# Nanobody mutations against a DUF11 domain-containing protein

The target is a DUF11 domain-containing protein from Actinomycetes.

Target sequence, possibly a single domain: MRWMRGLAVWAAVLAAGAAAAPARAAGTAGEATEADLSYHGSAVMRGGRVDIGLTPSNHGPADVSDSTVRLRWSVPLAAGAQRLPAGCARTGRQEVVCRTGALAADGPGERIALRVWLRGRPTEVTMAVDTLWGGGAVDRNRSNDRQQVLVLDTGDAYFF

Starting nanobody, numbered sequentially along its chain: EVQLVESGGGLVQPGGSLRLSCAASGFTFSEVIMSWVRQAPGKGLEWVATIKQDPSRIDYVDSVKGRFTISRDNAKKSLYLQMNSLRAEDTAVYYCAKIRNYGKLTFSRGQGTLVTVSS

A model of the two together, with the target as the first chain:
């Protein structure tokens, strides 16, 4: 009378997978120079003061070690001193530029918070946000990195 | 090493004129935006004027328009501010600033030159 012994040898040997997998070629690294930047946040205006918080994002595939965002307003900034963050500088009557810092692929960057004073006390202002410099990466989807928002003198948040 | 050295400040009566200069070194002068900023005693830093890489692209704070003229000489790596019809409220330390807005954003300024407008 037979006696059964079940011995299934399931040797999944993937040693061949390590055999000469080519090193990541330098040309492959060169193809990862594309980035897709976007800017989202809010602005609040009251009495000619505009408080802005914006978060830059990078949809990849390349990391960006730094980039430059530009903010412009439809009304000039006030003549007196502006108290801009260290990463920002005024470059014209209606223009401020800020560095974003590092923007990892598929992630948000650090929030940029700034306050500006506009000339007068306008009842409305349009704020435009765009990329001035994309960190040396090619951005093939530029529609994501341009925003425009109408901000009313209400103290309410206006999102972009 | 980036260096910006302002000069030409001094004491002047109201209605007088001064010409400020800024000697720049350690970077490609023609490739950056240059600005004048000022700080009055006890006040914050105020933007005065900007001249971009295209020297026809100039902008001023409203309080100095028609009185001040910014210019640059790329061959001499120098920035200038001609200040006419000076007023007491123009009294400040004036700083030359560079802003690189192509590539990585960087900014530097010099140590400043004092302008005093007083009777």
């Amino acid at each position: 009378m037979r006696w059964m012994r079940g011995l299934a040898v399931w040797a999944a040997v993937l040693a061949a997978g390590a055999a000469a997998a080519p090193a990541r070629a330098a040309g492959t690294a060169g193809e990862a120079t594309e980035a897709d930047l976007s800017y989202h946040g809010s602005a609040v205006m009251r009495g000619g003061r505009v408080d802005i918080g914006l978060t830059p994002s990078n949809h990849g595939p390349a990391d960006v070690s730094d980039s430059t965002v530009r903010l412009r307003w439809s009304v000039p900034l006030a003549a007196g001193a502006q108290r801009l963050p260290a990463g920002c500088a005024r470059t014209g009557r209606q223009e401020v530029v800020c560095r974003t810092g590092a923007l990892a692929a598929d992630g948000p960057g650090e929030r940029i918070a700034l306050r500006v004073w506009l000339r007068g006390r306008p009842t409305e202002v349009t704020m435009a946000v765009d990329t001035l410099w994309g960190g040396g990466a090619v951005d093939r989807n530029r529609s994501n990195d341009r925003q425009q928002v109408l901000v009313l003198d209400t103290g309410d948040a206006y999102f972009f | 090493e980036v260096q910006l050295v302002e000069s030409g400040g001094g004491l002047v009566q109201p209605g007088g004129s001064l010409r400020l200069s800024c000697a720049a070194s350690g970077f490609t002068f023609s490739e950056v935006i240059m600005s004048w900023v000022r700080q009055a005693p006890g006040k914050g830093l105020e933007w005065v004027a900007t001249i971009k890489q295209d020297p026809s692209r100039i902008d001023y704070v409203d309080s100095v328009k028609g009185r001040f003229t910014i210019s640059r000489d790329n061959a001499k790596k120098s920035l200038y501010l001609q200040m006419n019809s000076l007023r007491a409220e123009d009294t400040a330390v004036y700083y030359c600033a560079k802003i690189r807005n192509y590539g990585k954003l960087t900014f530097s300024r010099g140590q400043g030159t004092l302008v005093t407008v007083s009777s």

All structures and binding effects described here come from a computer model, and none has been measured.

## G103Y/K104G

What happens when G103Y/K104G adds an aromatic ring to the binder's CDR3 and removes the lysine next door? Computed binding goes down, and the starting design remains the incumbent.

Originally, G103 only brushes target T68 and W133, while K104 rests against target D66 and W133. The model cannot place the mutant reliably, so its contacts offer no explanation.

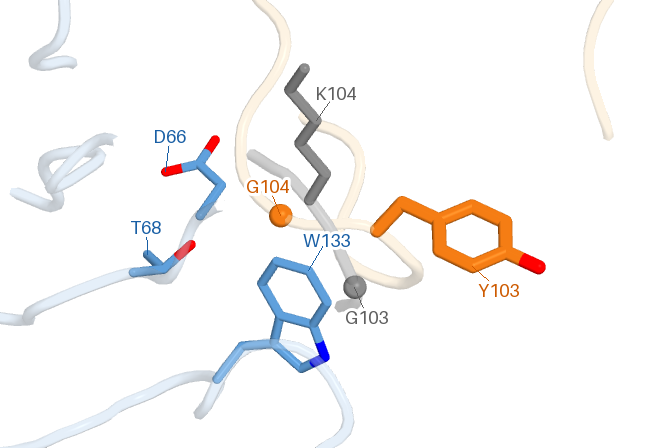
G103Y/K104G overlaid on the earlier pose, with old side chains in gray, new ones in orange, and target D66, T68 and W133 in blue. The close-ups each come from a single predicted structure, whose polar contacts are dashed; the description keeps to bonds found in a majority of the models.

## K104G

How does K104G fare alone? This mutant is a poorer predicted binder and is set aside.

It has no dependable pose. Glycine cannot reproduce the lysine's packing against target D66 and W133, which may matter in the context of the starting sequence.

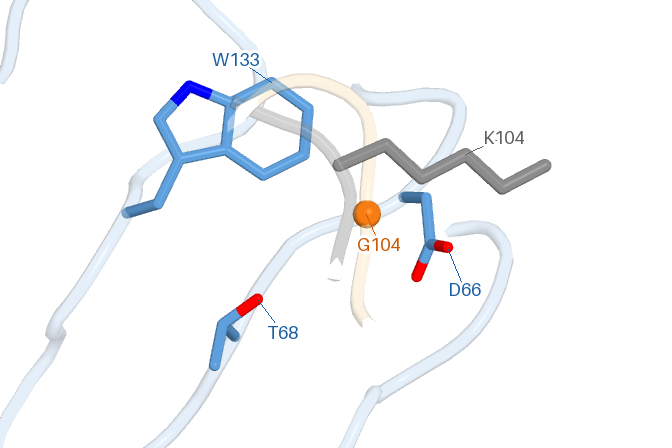
K104G beside target D66, T68 and W133.

## R57D/K104G

What if a charge reversal in CDR2 accompanies the glycine, giving R57D/K104G? The pair is expected to enhance affinity, and this mutant becomes the incumbent.

G104 now only grazes target D66 and W133, and binder I99 loses its contact with target T91. Since K104G alone fares worse, R57D makes the difference in this background. Yet neither arginine nor aspartate at 57 touches the target consistently, so contacts do not explain the gain. A less positive binder may simply suit this arginine-rich site.

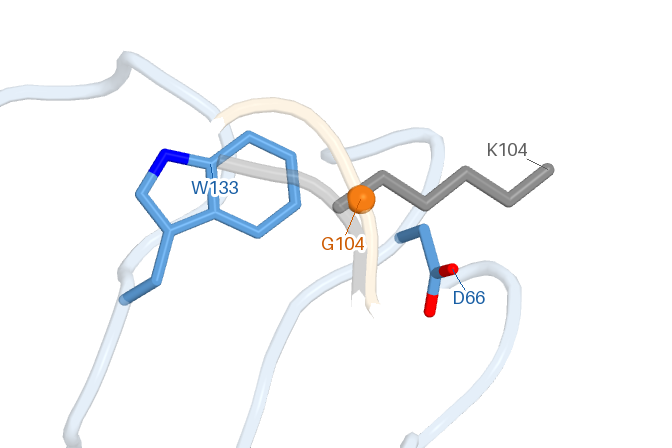
K104G with target D66 and W133.

## F107V

What does trimming a CDR3 ring to a small branched side chain do in F107V? Computed binding goes up, and the mutation is carried forward.

F107 lies against target G87, C88 and A89, whereas V107 has no lasting partner. Elsewhere, binder N101 gains a backbone hydrogen bond to target T68. Removing the ring may let the loop settle more favorably against that strand.

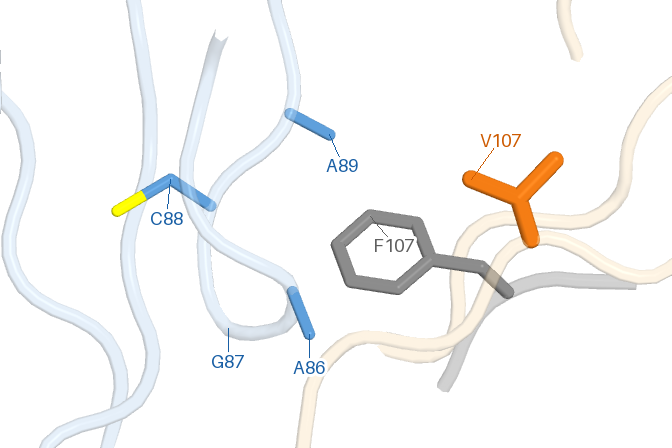
F107V near target A86, G87, C88 and A89.

## N101G/G103F

Does moving bulk along CDR3 with N101G/G103F help or hurt? The mutant is less likely to bind, by the model, so the incumbent stays.

G101 keeps the hydrogen bond to target T68, which needs only backbone. Where G103 skims target D66 and W133, F103 meets target A16 and G17. The binder also repositions, bringing its E46 against target G80. New contacts evidently need not add up to a gain, and neither mutation can be blamed alone.

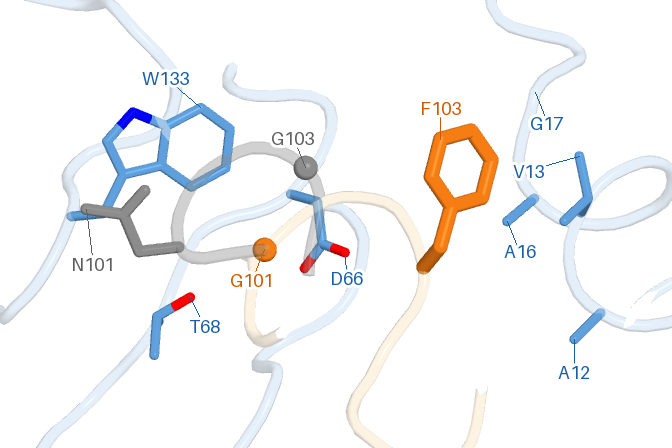
N101G/G103F with the old binder overlaid on the new pose, among target residues including A16, G17, D66, T68 and W133.

## G103Q

How is a flexible polar side chain received in CDR3, as in G103Q? It is expected to reduce affinity and is not kept.

Glycine makes glancing contact with target D66 and W133, and glutamine manages only a light touch on the latter. The loop may be giving up glycine's backbone freedom for nothing in return.

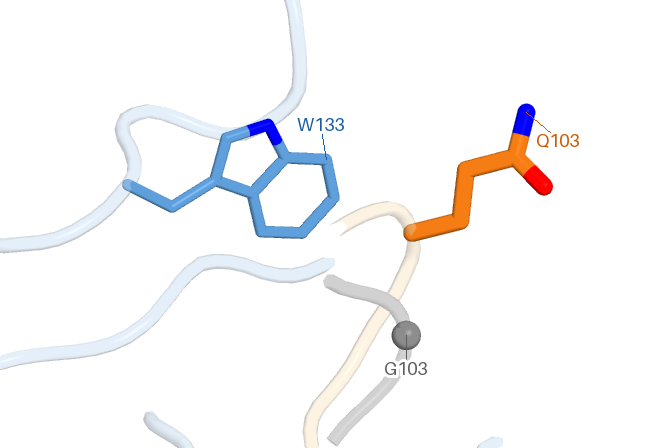
G103Q beside target W133, with the old binder overlaid on the new pose.

## D59G

What follows when D59G removes an acidic side chain from CDR2? Computed binding falls sharply, and the incumbent keeps its aspartate.

D59 sits against target G92 and R93 and hydrogen-bonds to the backbone of that arginine. With glycine, no trustworthy pose emerges. The aspartate probably acts as an anchor, with a charge well matched to this positive target loop.

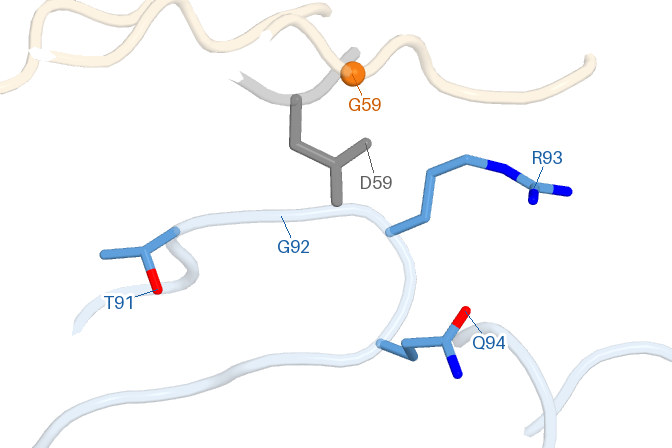
D59G with target T91, G92, R93 and Q94.

## D59G/G104Q

And if a CDR3 glutamine comes with that glycine, in D59G/G104Q? The result is a far poorer predicted binder than the incumbent, and both mutations are dropped.

G104 has only faint contact with target D66 and R99, and the mutant's placement is too uncertain to show what glutamine does. Losing the aspartate's hold on target G92 and R93 is probably sufficient, given the result for D59G alone.

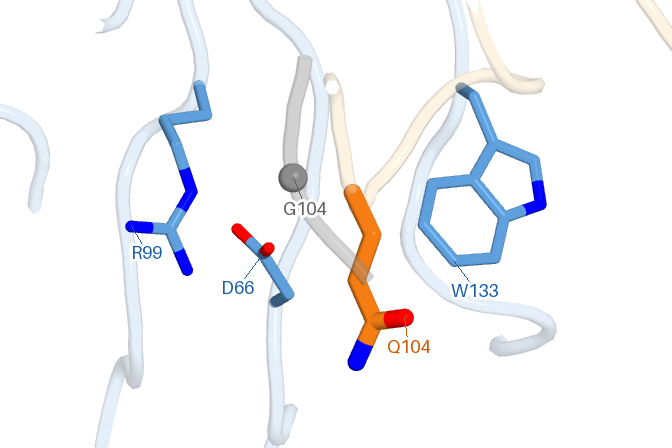
G104Q overlaid on the earlier pose, near target D66, R99 and W133.

## G103S

What about a much smaller addition to CDR3, G103S? By the model, this mutant is less likely to bind, so glycine stays.

Serine loses the light contacts with target D66 and W133 and finds no stable replacement. When both a short and a long side chain do worse than glycine, a plausible reason is that the loop needs a backbone shape that glycine adopts most easily.

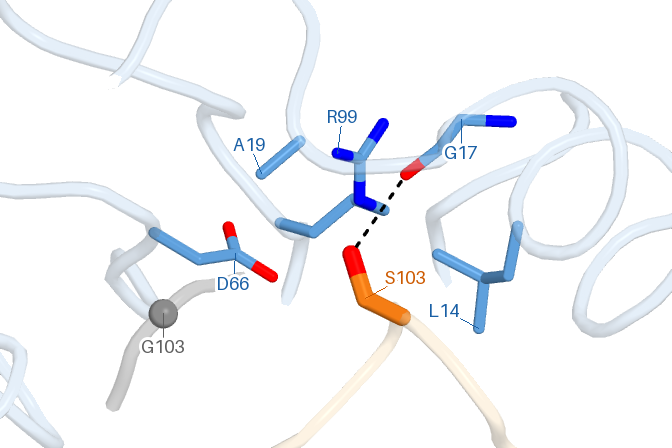
G103S with target L14, G17, A19, D66 and R99, the old binder overlaid on the new pose.

## T50E/G103R

How does T50E/G103R fare, with an acid in CDR2 and a base in CDR3? It is expected to reduce affinity greatly, and the incumbent stands.

T50 nestles against target T91, while G103 hardly reaches target D66 and W133. Both replacements are long and charged, and the model finds no convincing arrangement for the mutant. Crowding at either position could be responsible.

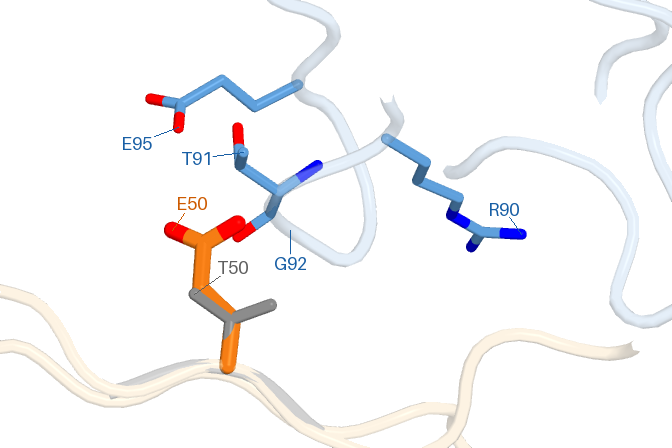
T50E overlaid on the earlier pose, beside target R90, T91, G92 and E95.

## K52R/N101V

What comes of K52R/N101V, which exchanges basic residues in CDR2 and makes a CDR3 position hydrophobic? This mutant is a far better predicted binder and takes over as the incumbent.

R52 preserves the salt bridge to target E95, adds a hydrogen bond to the backbone of target T91, and avoids the lysine's close approach to the positive target R70. V101 retains the backbone bond to target T68 and adds packing against target T68 and L132, whose methyl groups suit valine. As the pose adjusts, binder E46 meets target G80 and hydrogen-bonds to its backbone. This comparison cannot divide the credit between the mutations.

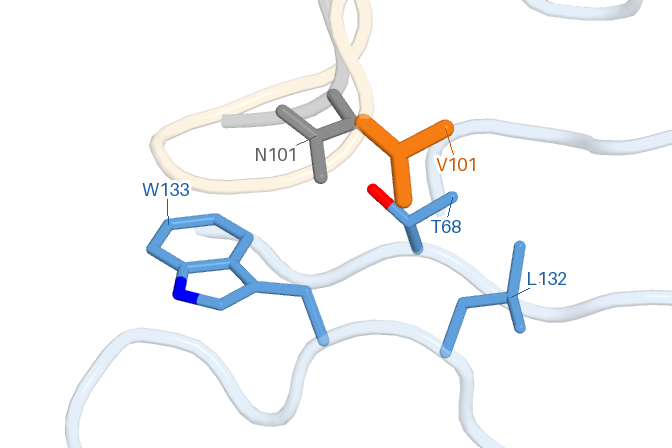
N101V with target T68, L132 and W133.

## T50Q

Does a longer neutral side chain suit CDR2 in T50Q? Computed binding drops steeply, so threonine is retained.

Like threonine, glutamine contacts target T91 and bonds to its backbone, and it adds a bond to the backbone of target G92. However, the binder moves: its E46 trades its hold on target G80 for contact with target A79, and its D59 leaves target G92. The extra length seems to gain one bond by disturbing the surrounding fit.

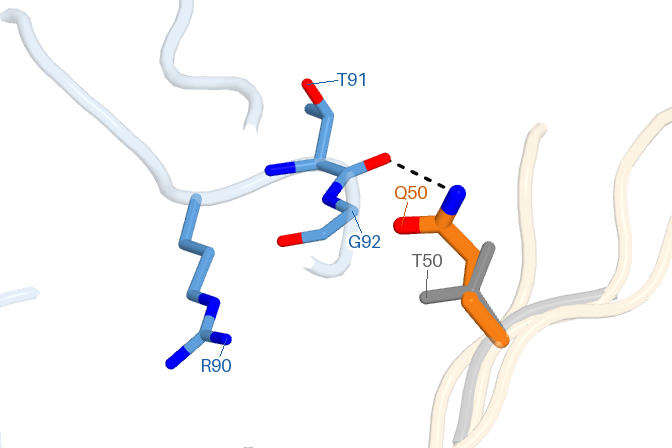
T50Q near target R90, T91 and G92, with the old binder overlaid on the new pose.

## E31D/R52K

What is the effect of E31D/R52K, which shortens a CDR1 acid and restores the CDR2 lysine? Computed binding is about the same, and the incumbent is unchanged.

Neither acid at 31 engages the target steadily. K52 keeps the salt bridge to target E95, but loses the bond to target T91 and again approaches target R70. This hints that N101V supplies much of the gain from K52R/N101V, although E31D clouds the comparison.

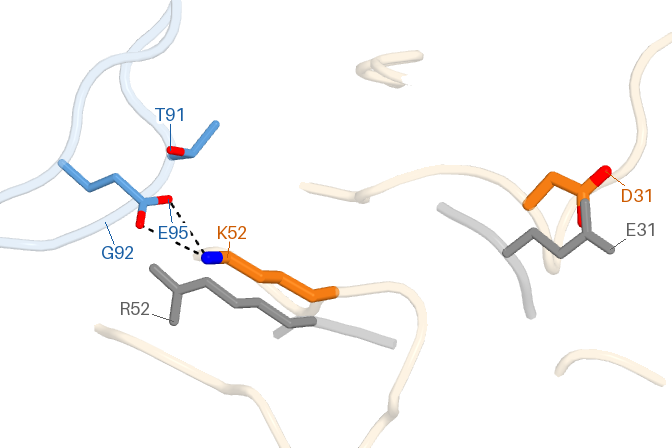
E31D/R52K, shown with target T91, G92 and E95.

## T50Q/G104I

How does the CDR2 glutamine behave alongside a hydrophobic CDR3 residue, in T50Q/G104I? The mutant is much less likely to bind, by the model, and is discarded.

In the incumbent, T50 touches and hydrogen-bonds to target T91, while G104 skims target D66, T68 and W133. The mutant cannot be positioned with confidence. T50Q is already very costly alone, so little can be concluded about isoleucine.

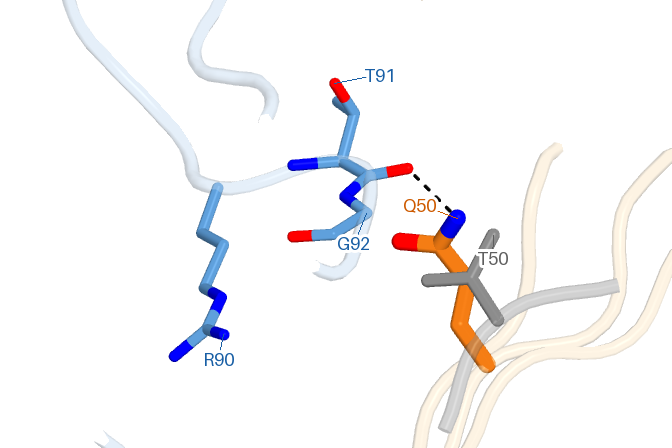
T50Q beside target R90, T91 and G92.

## L105R

What happens when L105R puts a charge in place of a CDR3 leucine? The mutation is expected to reduce affinity severely, and leucine stays.

L105 lies across target V97, C98 and R99 and forms a backbone hydrogen bond to the last of these. Arginine holds none of those contacts. In the altered pose, binder W47 reaches target T91 and binder T106 bonds to target G87, while binder E46 loses its bond to target G80. A positive charge probably fits poorly on a partly nonpolar patch that already carries an arginine.

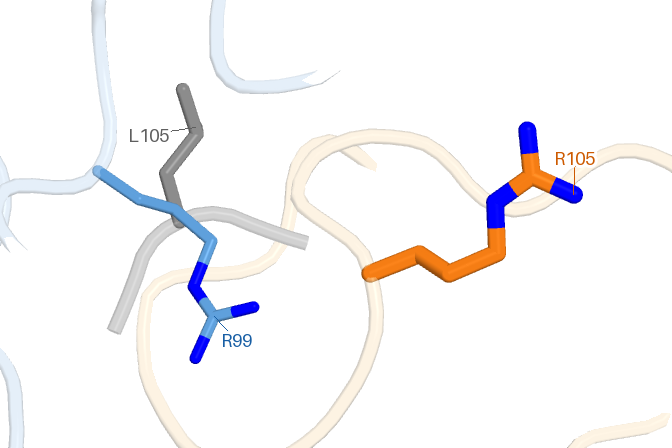
L105R and target R99, with the old binder overlaid on the new pose.

## T50H/V101M

What does enlarging residues in both CDR2 and CDR3 do in T50H/V101M? It gives a far poorer predicted binder, and neither mutation is adopted.

The compact T50 fits against target T91, and V101 against target T68 and L132. No reliable pose shows where their replacements go. Histidine fits the pattern of larger residues faring badly at 50, but methionine may contribute too.

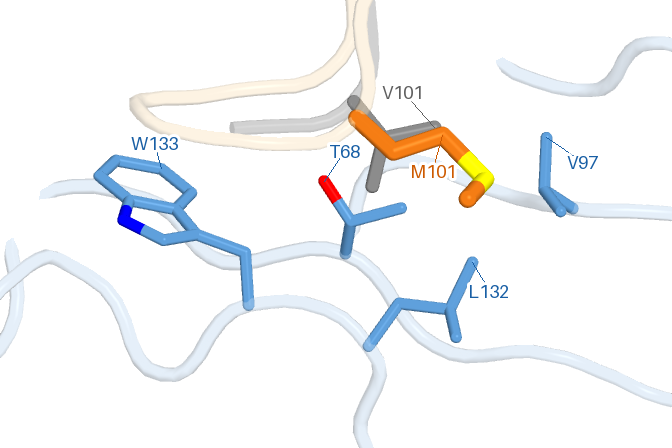
V101M overlaid on the earlier pose, with target T68, V97, L132 and W133.

## L105F

How does an aromatic ring compare with the CDR3 leucine in L105F? The mutant is about equally likely to bind, by the model, so the incumbent remains.

F105 still touches target V97 and R99 and reaches target G87 and C88, while giving up target C98 and the backbone bond to target R99. Binder K65 also no longer sits close to the like-charged target R93. These changes may offset one another, and the contrast with arginine suggests that hydrophobic character matters more here than exact shape.

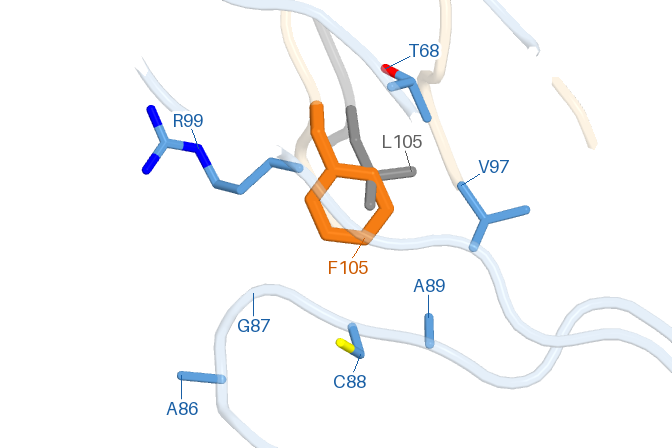
L105F among target residues including G87, C88, V97 and R99.

## V101Q

What if V101Q places a longer polar side chain in CDR3? Computed binding goes down, and valine is kept.

Glutamine maintains the backbone bond to target T68 and the contact with target L132, but the packing against target T68 disappears and the binder shifts. A compact nonpolar side chain appears to fit between these two residues better.

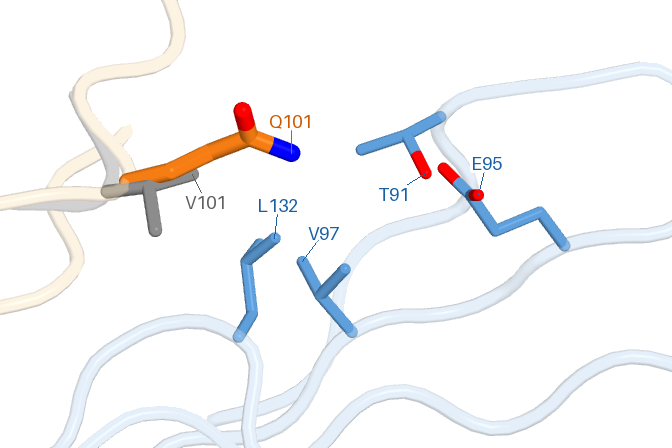
V101Q with target T91, E95, V97 and L132, the old binder overlaid on the new pose.

## The final design and what the target favors

The best design overall carries K52R/R57D/N101V/K104G/F107V. It is a far better predicted binder than the start, and its interface is modelled with confidence.

Final sequence: EVQLVESGGGLVQPGGSLRLSCAASGFTFSEVIMSWVRQAPGKGLEWVATIRQDPSDIDYVDSVKGRFTISRDNAKKSLYLQMNSLRAEDTAVYYCAKIRVYGGLTVSRGQGTLVTVSS

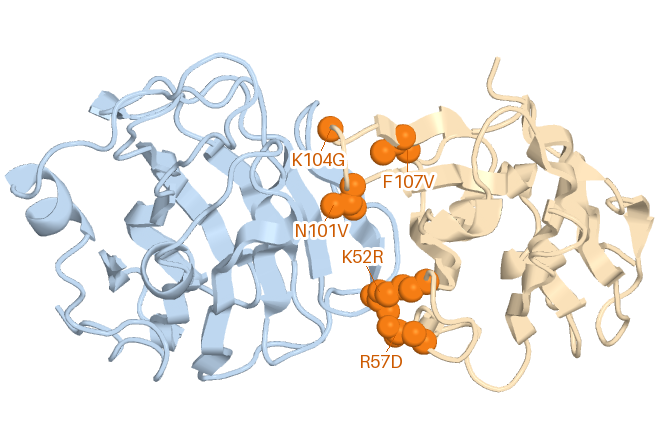
The final complex, with the target in pale blue, the binder in pale orange, and side chains that differ from the start as orange spheres.

The predictions favor a CDR2 fitted closely to target T91 through E95. That means a small threonine at 50 against target T91, aspartate at 59 against target G92 and R93, and arginine or lysine at 52 to pair with target E95. The framework adds contacts that no mutant tests directly: binder W47 lies on target R90, G92 and R93, binder D62 forms salt bridges with target R93 and R119, and binder E46 and V61 meet target G80 and A79, respectively.

In CDR3, the model prefers valine at 101 against target T68 and L132, and leucine or phenylalanine at 105 over target V97 and R99. Binder I99 and Y102 extend the packing to target T91 and W133. Some preferences involve little direct contact: glycine at 103, valine over phenylalanine at 107, and aspartate at 57 together with glycine at 104.

The predictions argue against enlarging binder position 50, stripping the side chain from 59, adding one at 103, or placing glutamine at 101 or arginine at 105.